# Nanobody variants against a bacterial integrating conjugative element protein

A helical leucine is the landmark of this site on a bacterial integrating conjugative element protein. The starting nanobody surrounds it with side chains from CDR1, CDR2 and CDR3, and acidic target residues lie to either side. All structures and outcomes here come from computation, with no assay behind them.

Target sequence: MKKHNKTWTRLIFLLCIISVALSKNSSAADFVYKKILLTQPINLVNIESYVNEILVVEPNFMIVKINKNTVIPGISLSPTKESDFIQRRVDIYFQDKQQLAHILKAGVDIFHKTKQKIVGRAFDAQIKQLEALGLTIFVGDNL

Starting nanobody: QVQLVESGGGLVQPGRSLRLSCAASGYISSKYIMAWYRQAPGKQRELVASIIGDTNTSYADSVKGRFTISRDNGKNTVYLQMNSLKPEDTAVYYCNVFKSSYWGQGTQVTVSS

Folding the sequences together gives this model.
């Protein structure tokens, strides 16, 4: 009875690993990223069931993760590029109120602020804009 | 990590109003889509209201014109103003970052004569 249980336990464990792997591979192959423009009102109640994840929200667009070949009635789905959704963790140092105002105007997604720095996330274009203004920025891993 | 705590639920008579609050701790980006869901006994959880940014709001047809979602980014709080309450609004109301695993524990709203 106990020796029989060890054999069955290893078999059950192997079957669980195979099942999880198959499910993961199927799910990974079925998703794409698309852009939705927010220039017109969109009722999120009507699109909730089509959307798996929200990656980016900006004033005029969002990037969504959807199943491959999904069509959302009344919604235009556009291709995406990395510059639309890749953001980096940033520490942005400022020396005065004018530099702080530049950070705020650039639209950096702020996590918190100390007396000397903003900690947040930013697109590469925002980082370039602020570096061109002379701000010191430390760039971390992708988010 | 984000922790969400709802408050403001209770027992009210039909036609009355309640204001729900969702206080967040930790990071809430002003760019997150915030949402209110509700779940009545024996029913599926349903999206009731959502807000993109400060002003881009959406509502389920059953609450449109009666409920108003808003947010105060300075207080890290999302609100649901519920006017002209009906017995069918009876449910547990949940705050959620839309399409995320960040949920509150819920607050009970009971509308009964």
């Amino acid at each position: 009875m106990k020796k029989h249980n060890k054999t069955w336990t290893r078999l059950i464990f192997l079957l669980c690993i195979i099942s999880v792997a198959l499910s993961k591979n199927s799910s990974a192959a079925d998703f794409v990223y698309k852009k939705i423009l927010l220039t017109q009102p969109i009722n999120l109640v009507n699109i909730e069931s089509y959307v798996n994840e929200i990656l980016v929200v900006e004033p005029n667009f969002m990037i969504v993760k959807i199943n491959k070949n999904t069509v959302i009635p009344g919604i235009s789905l556009s291709p995406t590029k990395e510059s639309d959704f890749i953001q980096r963790r940033v520490d942005i140092y400022f020396q005065d109120k004018q530099q702080l105002a530049h950070i705020l105007k650039a639209g950096v997604d702020i996590f918190h602020k100390t007396k000397q720095k903003i900690v947040g996330r930013a697109f590469d274009a925002q980082i370039k804009q602020l570096e061109a203004l002379g701000l010191t920025i430390f760039v971390g891993d992708n988010l | 990590q984000v922790q969400l705590v709802e408050s403001g639920g209770g027992l009210v008579q039909p036609g009355r109003s309640l204001r729900l609050s969702c206080a967040a701790s930790g990071y809430i980006s002003s760019k997150y889509i915030m949402a209110w869901y509700r779940q009545a006994p024996g029913k599926q959880r349903e999206l009731v209201a959502s807000i993109i940014g400060d002003t881009n709001t959406s509502y389920a047809d059953s609450v449109k014109g009666r409920f108003t979602i808003s947010r105060d980014n300075g207080k890290n709080t999302v609100y649901l103003q519920m006017n002209s309450l009906k017995p069918e609004d009876t449910a547990v109301y949940y705050c959620n970052v839309f399409k995320s695993s960040y949920w509150g524990q819920g607050t009970q709203v009971t509308v009964s004569s």

Numbering is sequential along each chain and follows no antibody scheme. The leucine is target Leu44, and the acids are Glu48, Glu58 and Asp109. Every replacement is in the binder, and each variant is compared with the baseline, the best design so far.

## Ser29→His + Ser30→Met + Asn56→Val

With these replacements, the binder is predicted to bind far less avidly. In the baseline, binder Ser29 hydrogen-bonds to target Asp109, Ser30 grazes the same residue, and Asn56 brushes target Ile42. The variant has no reliable pose, so crowding near Asp109 is only a guess.

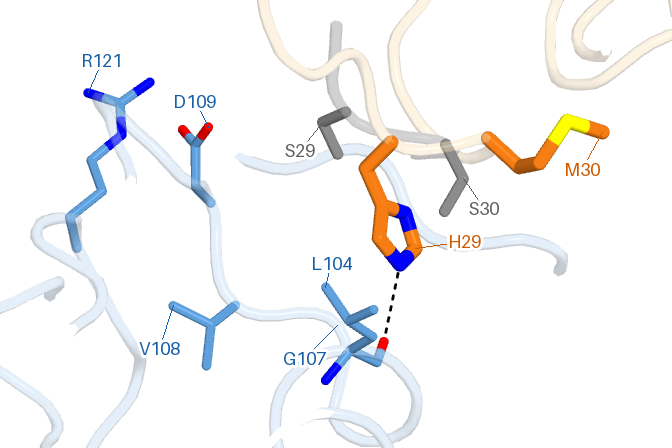
Ser29→His and Ser30→Met near target Asp109 and Arg121, with old side chains gray, new ones orange and target residues blue. Each close-up shows one of several predicted models, with close polar atoms joined by dashes; a bond that most other predictions lack is treated as absent in the text.

## Ser30→Thr + Ile33→Leu

When this pair enters the baseline, predicted binding declines sharply. Binder Ile33 ordinarily rests against target Leu44, Ile54 and Val57. Leucine branches differently and may fit that hydrophobic patch poorly, but no dependable pose emerges, and Thr30 could also be responsible.

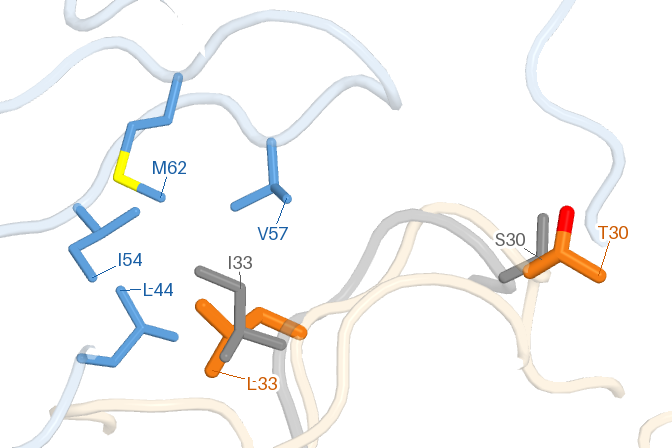
Ile33→Leu and Ser30→Thr, with target Leu44, Ile54 and Val57.

## Lys31→His + Ile33→Leu + Tyr59→Met

The computed affinity of this variant is far down. Baseline Lys31 forms a salt bridge with target Glu58 and a hydrogen bond to the Gly107 backbone, which the shorter, mostly neutral histidine may not reproduce. Binder Tyr59 bonds to target Asn43 through its backbone. The pose is uncertain, and Leu33 is again a suspect.

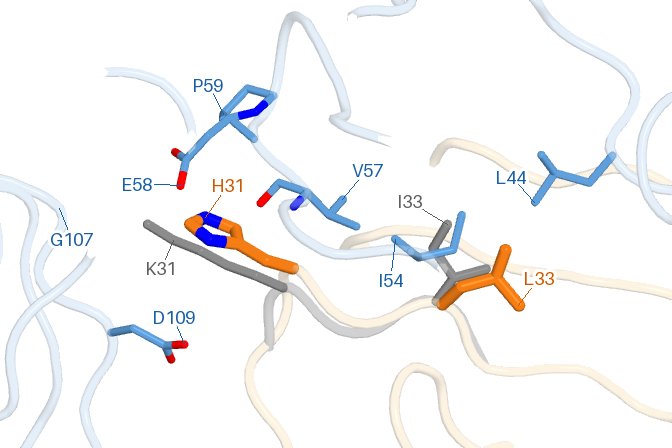
Lys31→His and Ile33→Leu laid onto the baseline pose, near target Leu44, Val57, Glu58 and Asp109.

## Gly53→Phe + Tyr59→Gly

As far as predicted binding goes, this pair is beneficial. Binder Gly53 has no consistent contact, whereas Phe53 lies against target Val57, Glu58 and Pro59, plausibly burying nonpolar surface. Gly59 keeps the backbone bond to target Asn43. The ring is the likelier contributor, though it is not tested alone. This variant becomes the baseline.

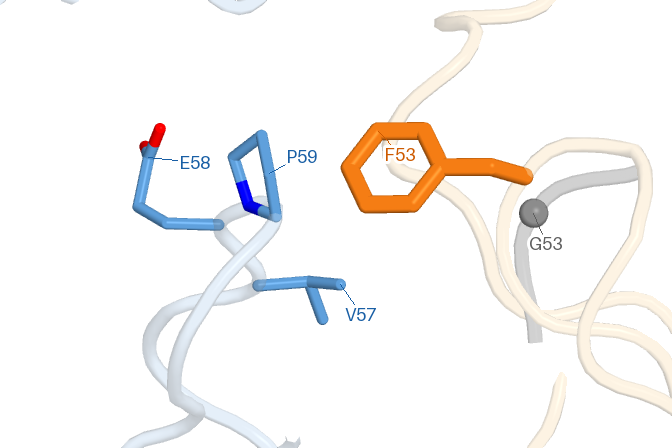
Gly53→Phe beside target Val57, Glu58 and Pro59.

## Tyr32→Ala + Thr55→Gly + Gly59→Tyr

With these changes, the binder may well bind more avidly, according to the model. Binder position 32 gives up a glancing contact with target Phe111, position 55 still has no steady partner, and the restored Tyr59 keeps the Asn43 bond.

Elsewhere, binder Ser30 gains backbone hydrogen bonds to target Asp109 and Ile110, and Tyr27 reaches target Val119, while Ser50 leaves target Leu44. CDR1 may be settling more closely, but no single replacement can take the credit. All three carry forward.

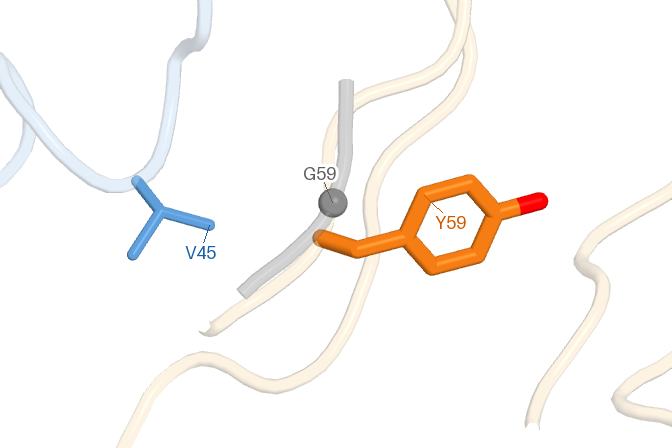
Gly59→Tyr near target Val45.

## Asp54→Thr

When Asp54→Thr is introduced, predicted binding improves. The binder's aspartate has no stable contact, while threonine meets target Pro59. Its methyl group suits a proline ring, and removing a negative charge near target Glu58 may also help. Thr54 joins the baseline.

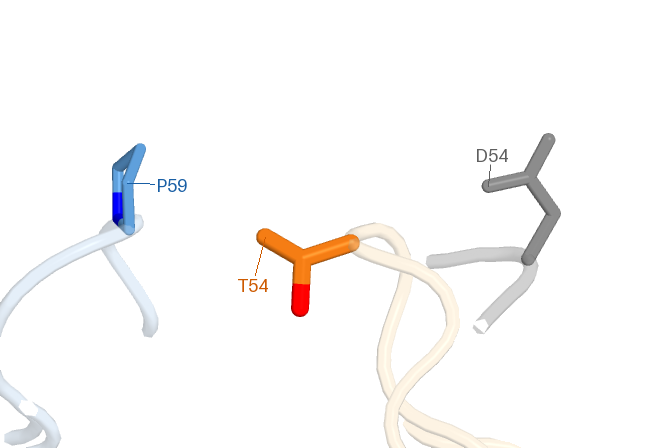
Asp54→Thr beside target Pro59, with the old binder laid onto the new pose.

## Ser58→Tyr

Computed affinity is down with Ser58→Tyr. Binder Ser58 hydrogen-bonds to the backbone of target Ile42 and Leu44. Tyrosine lies against Ile42, Asn43 and Leu44 without those bonds, and binder Phe98 loses touch with Leu44. The target backbone seems to need a hydroxyl on a short side chain. Serine stays.

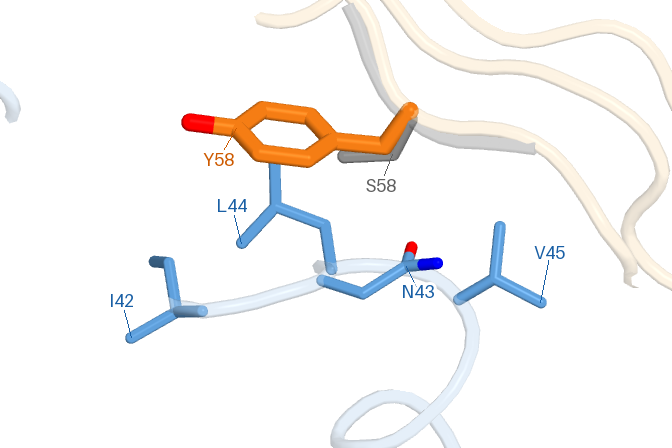
Ser58→Tyr beside target Ile42, Asn43 and Leu44.

## Ile33→Ala + Ser58→Gly + Lys99→Thr

For predicted binding, this combination is severely detrimental. It trims the binder's hydrophobic contact at 33 and removes the hydroxyl at 58. It also replaces Lys99, which pairs with target Glu48 and bonds to the backbone of Glu48 and Val51. With no trustworthy pose, these effects cannot be separated.

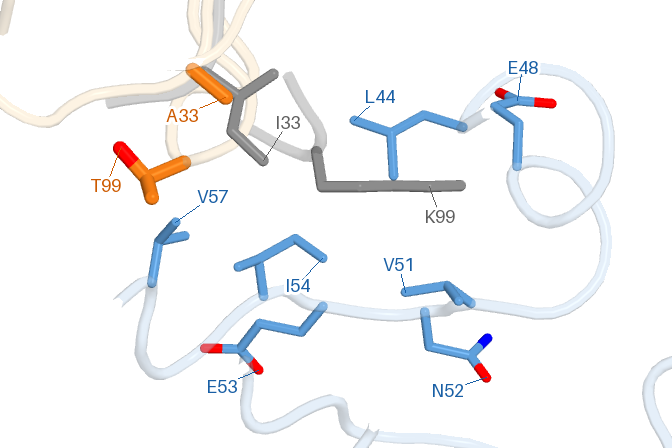
Lys99→Thr and Ile33→Ala laid onto the baseline pose, near target Leu44, Glu48, Val51 and Val57.

## Ser29→Met

With Ser29→Met, the binder is expected to bind less avidly. Methionine touches target Asp109 and Phe111 but loses the serine's hydrogen bond to Asp109. Binder Lys31 gains a backbone bond to that aspartate, apparently too little to compensate. The baseline stands.

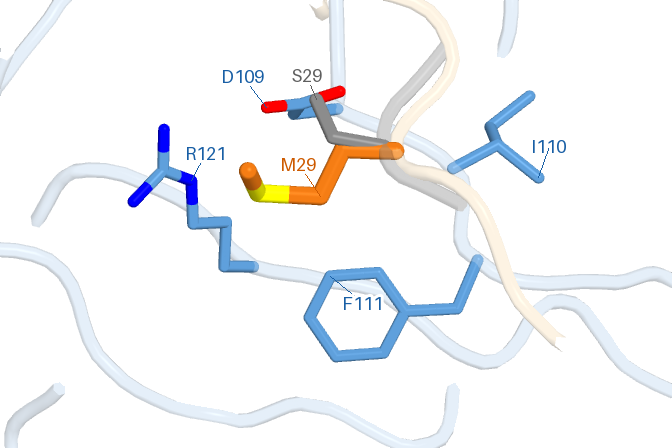
Ser29→Met beside target Asp109 and Phe111.

## Ile28→Met + Ser30→Ala + Phe98→Arg

When these enter the baseline, modelled binding declines steeply. Binder position 28 remains peripheral. Ala30 keeps its backbone bonds but loses the hydroxyl's bonds to target Asp109 and Ile110. Arg98 gains a salt bridge to target Glu48 while abandoning the phenylalanine's contacts with Leu44 and Ile54. The new charge pair does not seem to repay these losses.

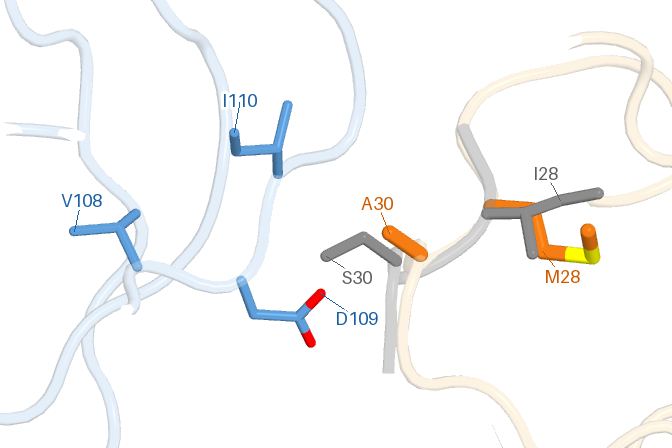
Ser30→Ala and Ile28→Met near target Val108, Asp109 and Ile110.

## Tyr27→Gly + Ser29→Asn

Computed affinity is essentially flat with this pair. Binder Gly27 gives up most of the tyrosine's contact with target Phe111 and His112, while Asn29 preserves the hydrogen bond to Asp109. Binder Lys31 gains a salt bridge to Asp109, and Ser30 loses its bonds there. Gains and losses may cancel, and the baseline is retained.

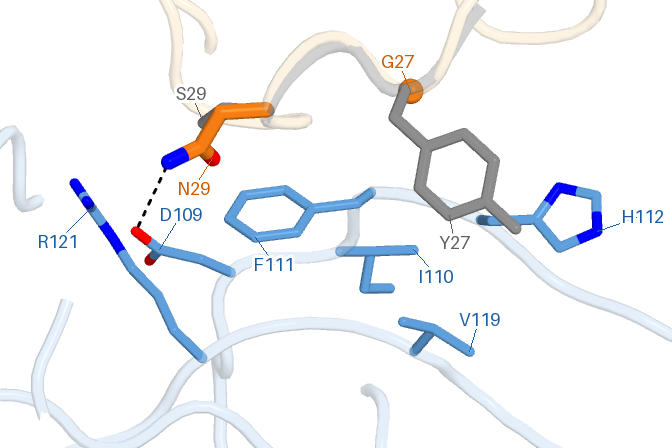
Ser29→Asn and Tyr27→Gly near target Asp109, Phe111 and His112.

## Ile28→Leu + Lys31→Gln + Lys99→Arg

In terms of predicted binding, this set is strongly detrimental. Binder Ile28 only skims the target, but glutamine at 31 cannot form the salt bridge to target Glu58, and arginine changes the shape of the charge facing Glu48. No credible pose shows which matters.

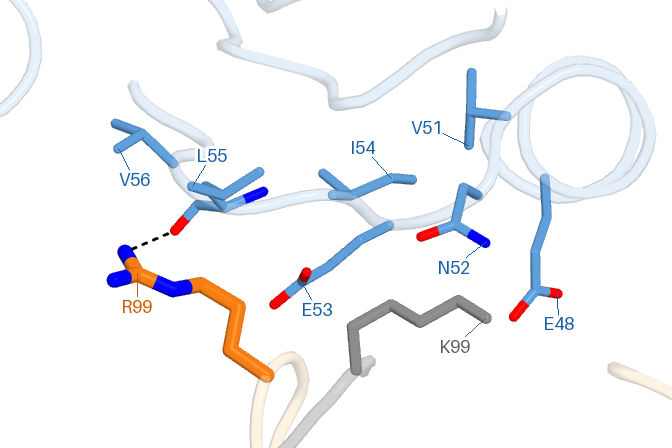
Lys99→Arg near target Glu48, Val51 and Ile54.

## Lys31→Arg + Lys99→Tyr

With this pair, the binder is predicted to bind much less avidly. Arg31 retains the links to target Glu58 and Gly107. Tyr99 spreads over target Val51 through Ile54 but loses the Glu48 salt bridge and the Val51 backbone bond. Binder Tyr37 also loses its bond to Glu48, and Thr54 leaves target Pro59. Disruption around Glu48 is a plausible cause, although Arg31 may contribute.

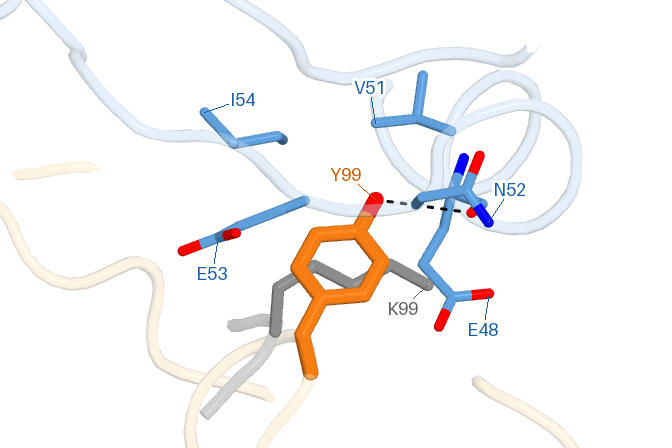
Lys99→Tyr beside target Glu48, Val51, Asn52, Glu53 and Ile54.

## Ser29→Gly + Ser58→Asp

When these are introduced, predicted binding drops sharply. Binder Gly29 loses the hydrogen bond to target Asp109. Asp58 keeps the bond to the target Leu44 backbone but loses the one to Ile42, perhaps because a carboxylate, unlike a hydroxyl, can only accept hydrogen bonds. Either loss could matter.

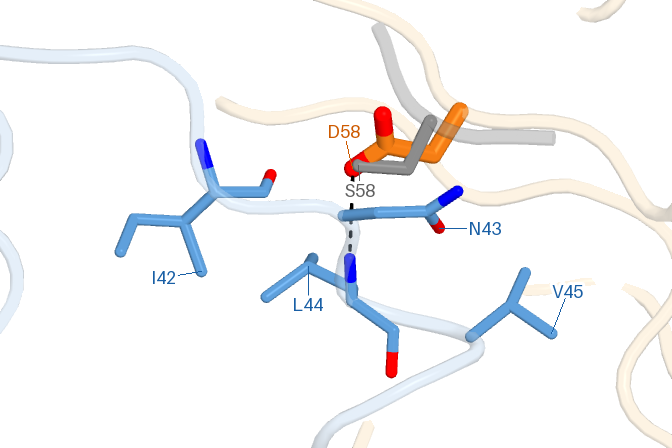
Ser58→Asp beside target Ile42, Asn43 and Leu44.

## Ile33→Trp

Computed affinity is far down with Ile33→Trp. Tryptophan keeps target Leu44 and Val57 and adds Ile54 and Met62, but the pose shifts. Binder Tyr37 loses its bond to target Glu48, and Lys99 leaves Ile54. The bulky ring probably displaces the binder.

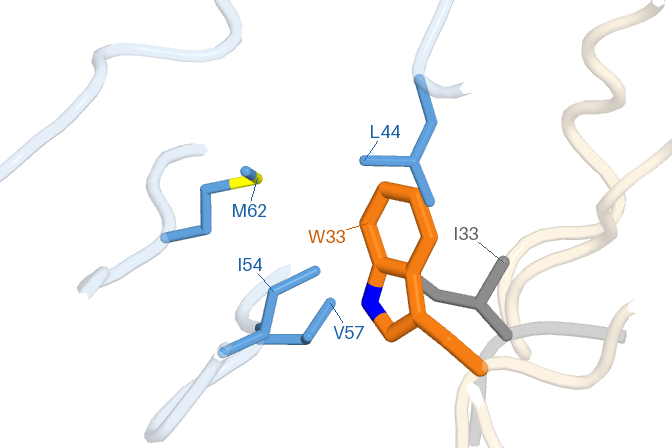
Ile33→Trp among target Leu44, Ile54, Val57 and Met62.

## The resulting design and what the target favors

The best design carries Tyr32→Ala + Gly53→Phe + Asp54→Thr + Thr55→Gly. It has a confidently modelled interface and is predicted to bind far better than the starting nanobody.

Final nanobody: QVQLVESGGGLVQPGRSLRLSCAASGYISSKAIMAWYRQAPGKQRELVASIIFTGNTSYADSVKGRFTISRDNGKNTVYLQMNSLKPEDTAVYYCNVFKSSYWGQGTQVTVSS

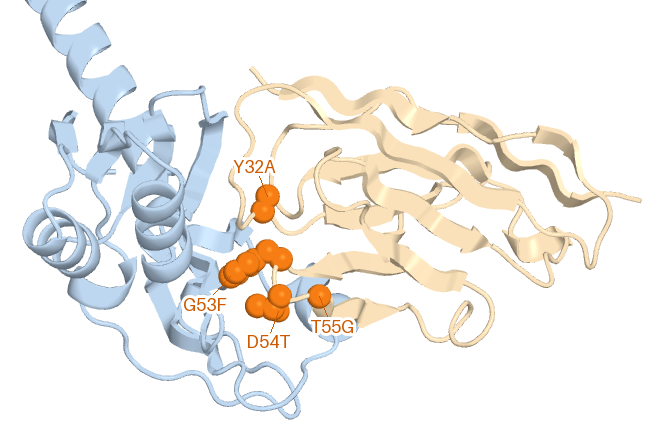
The final complex, with target pale blue, binder pale orange and side chains that differ from the start as orange spheres.

The predictions favor a hydrophobic center, with binder Ile33, Ile52 and Phe98 against target Leu44, extended by Phe53 and Thr54 toward target Pro59. Around it, they favor short polar side chains: binder Ser29 and Ser30 at target Asp109 and Ile110, and Ser58 at the Ile42 and Leu44 backbone. Binder Lys31 pairs with target Glu58, and Lys99 with Glu48, supported by Tyr37. Both lysines appear worth keeping, though neither is replaced alone.

They disfavor extra bulk at binder position 33, aspartate at 54, and trading the hydrogen bonds at 29 or 58 for a larger contact surface.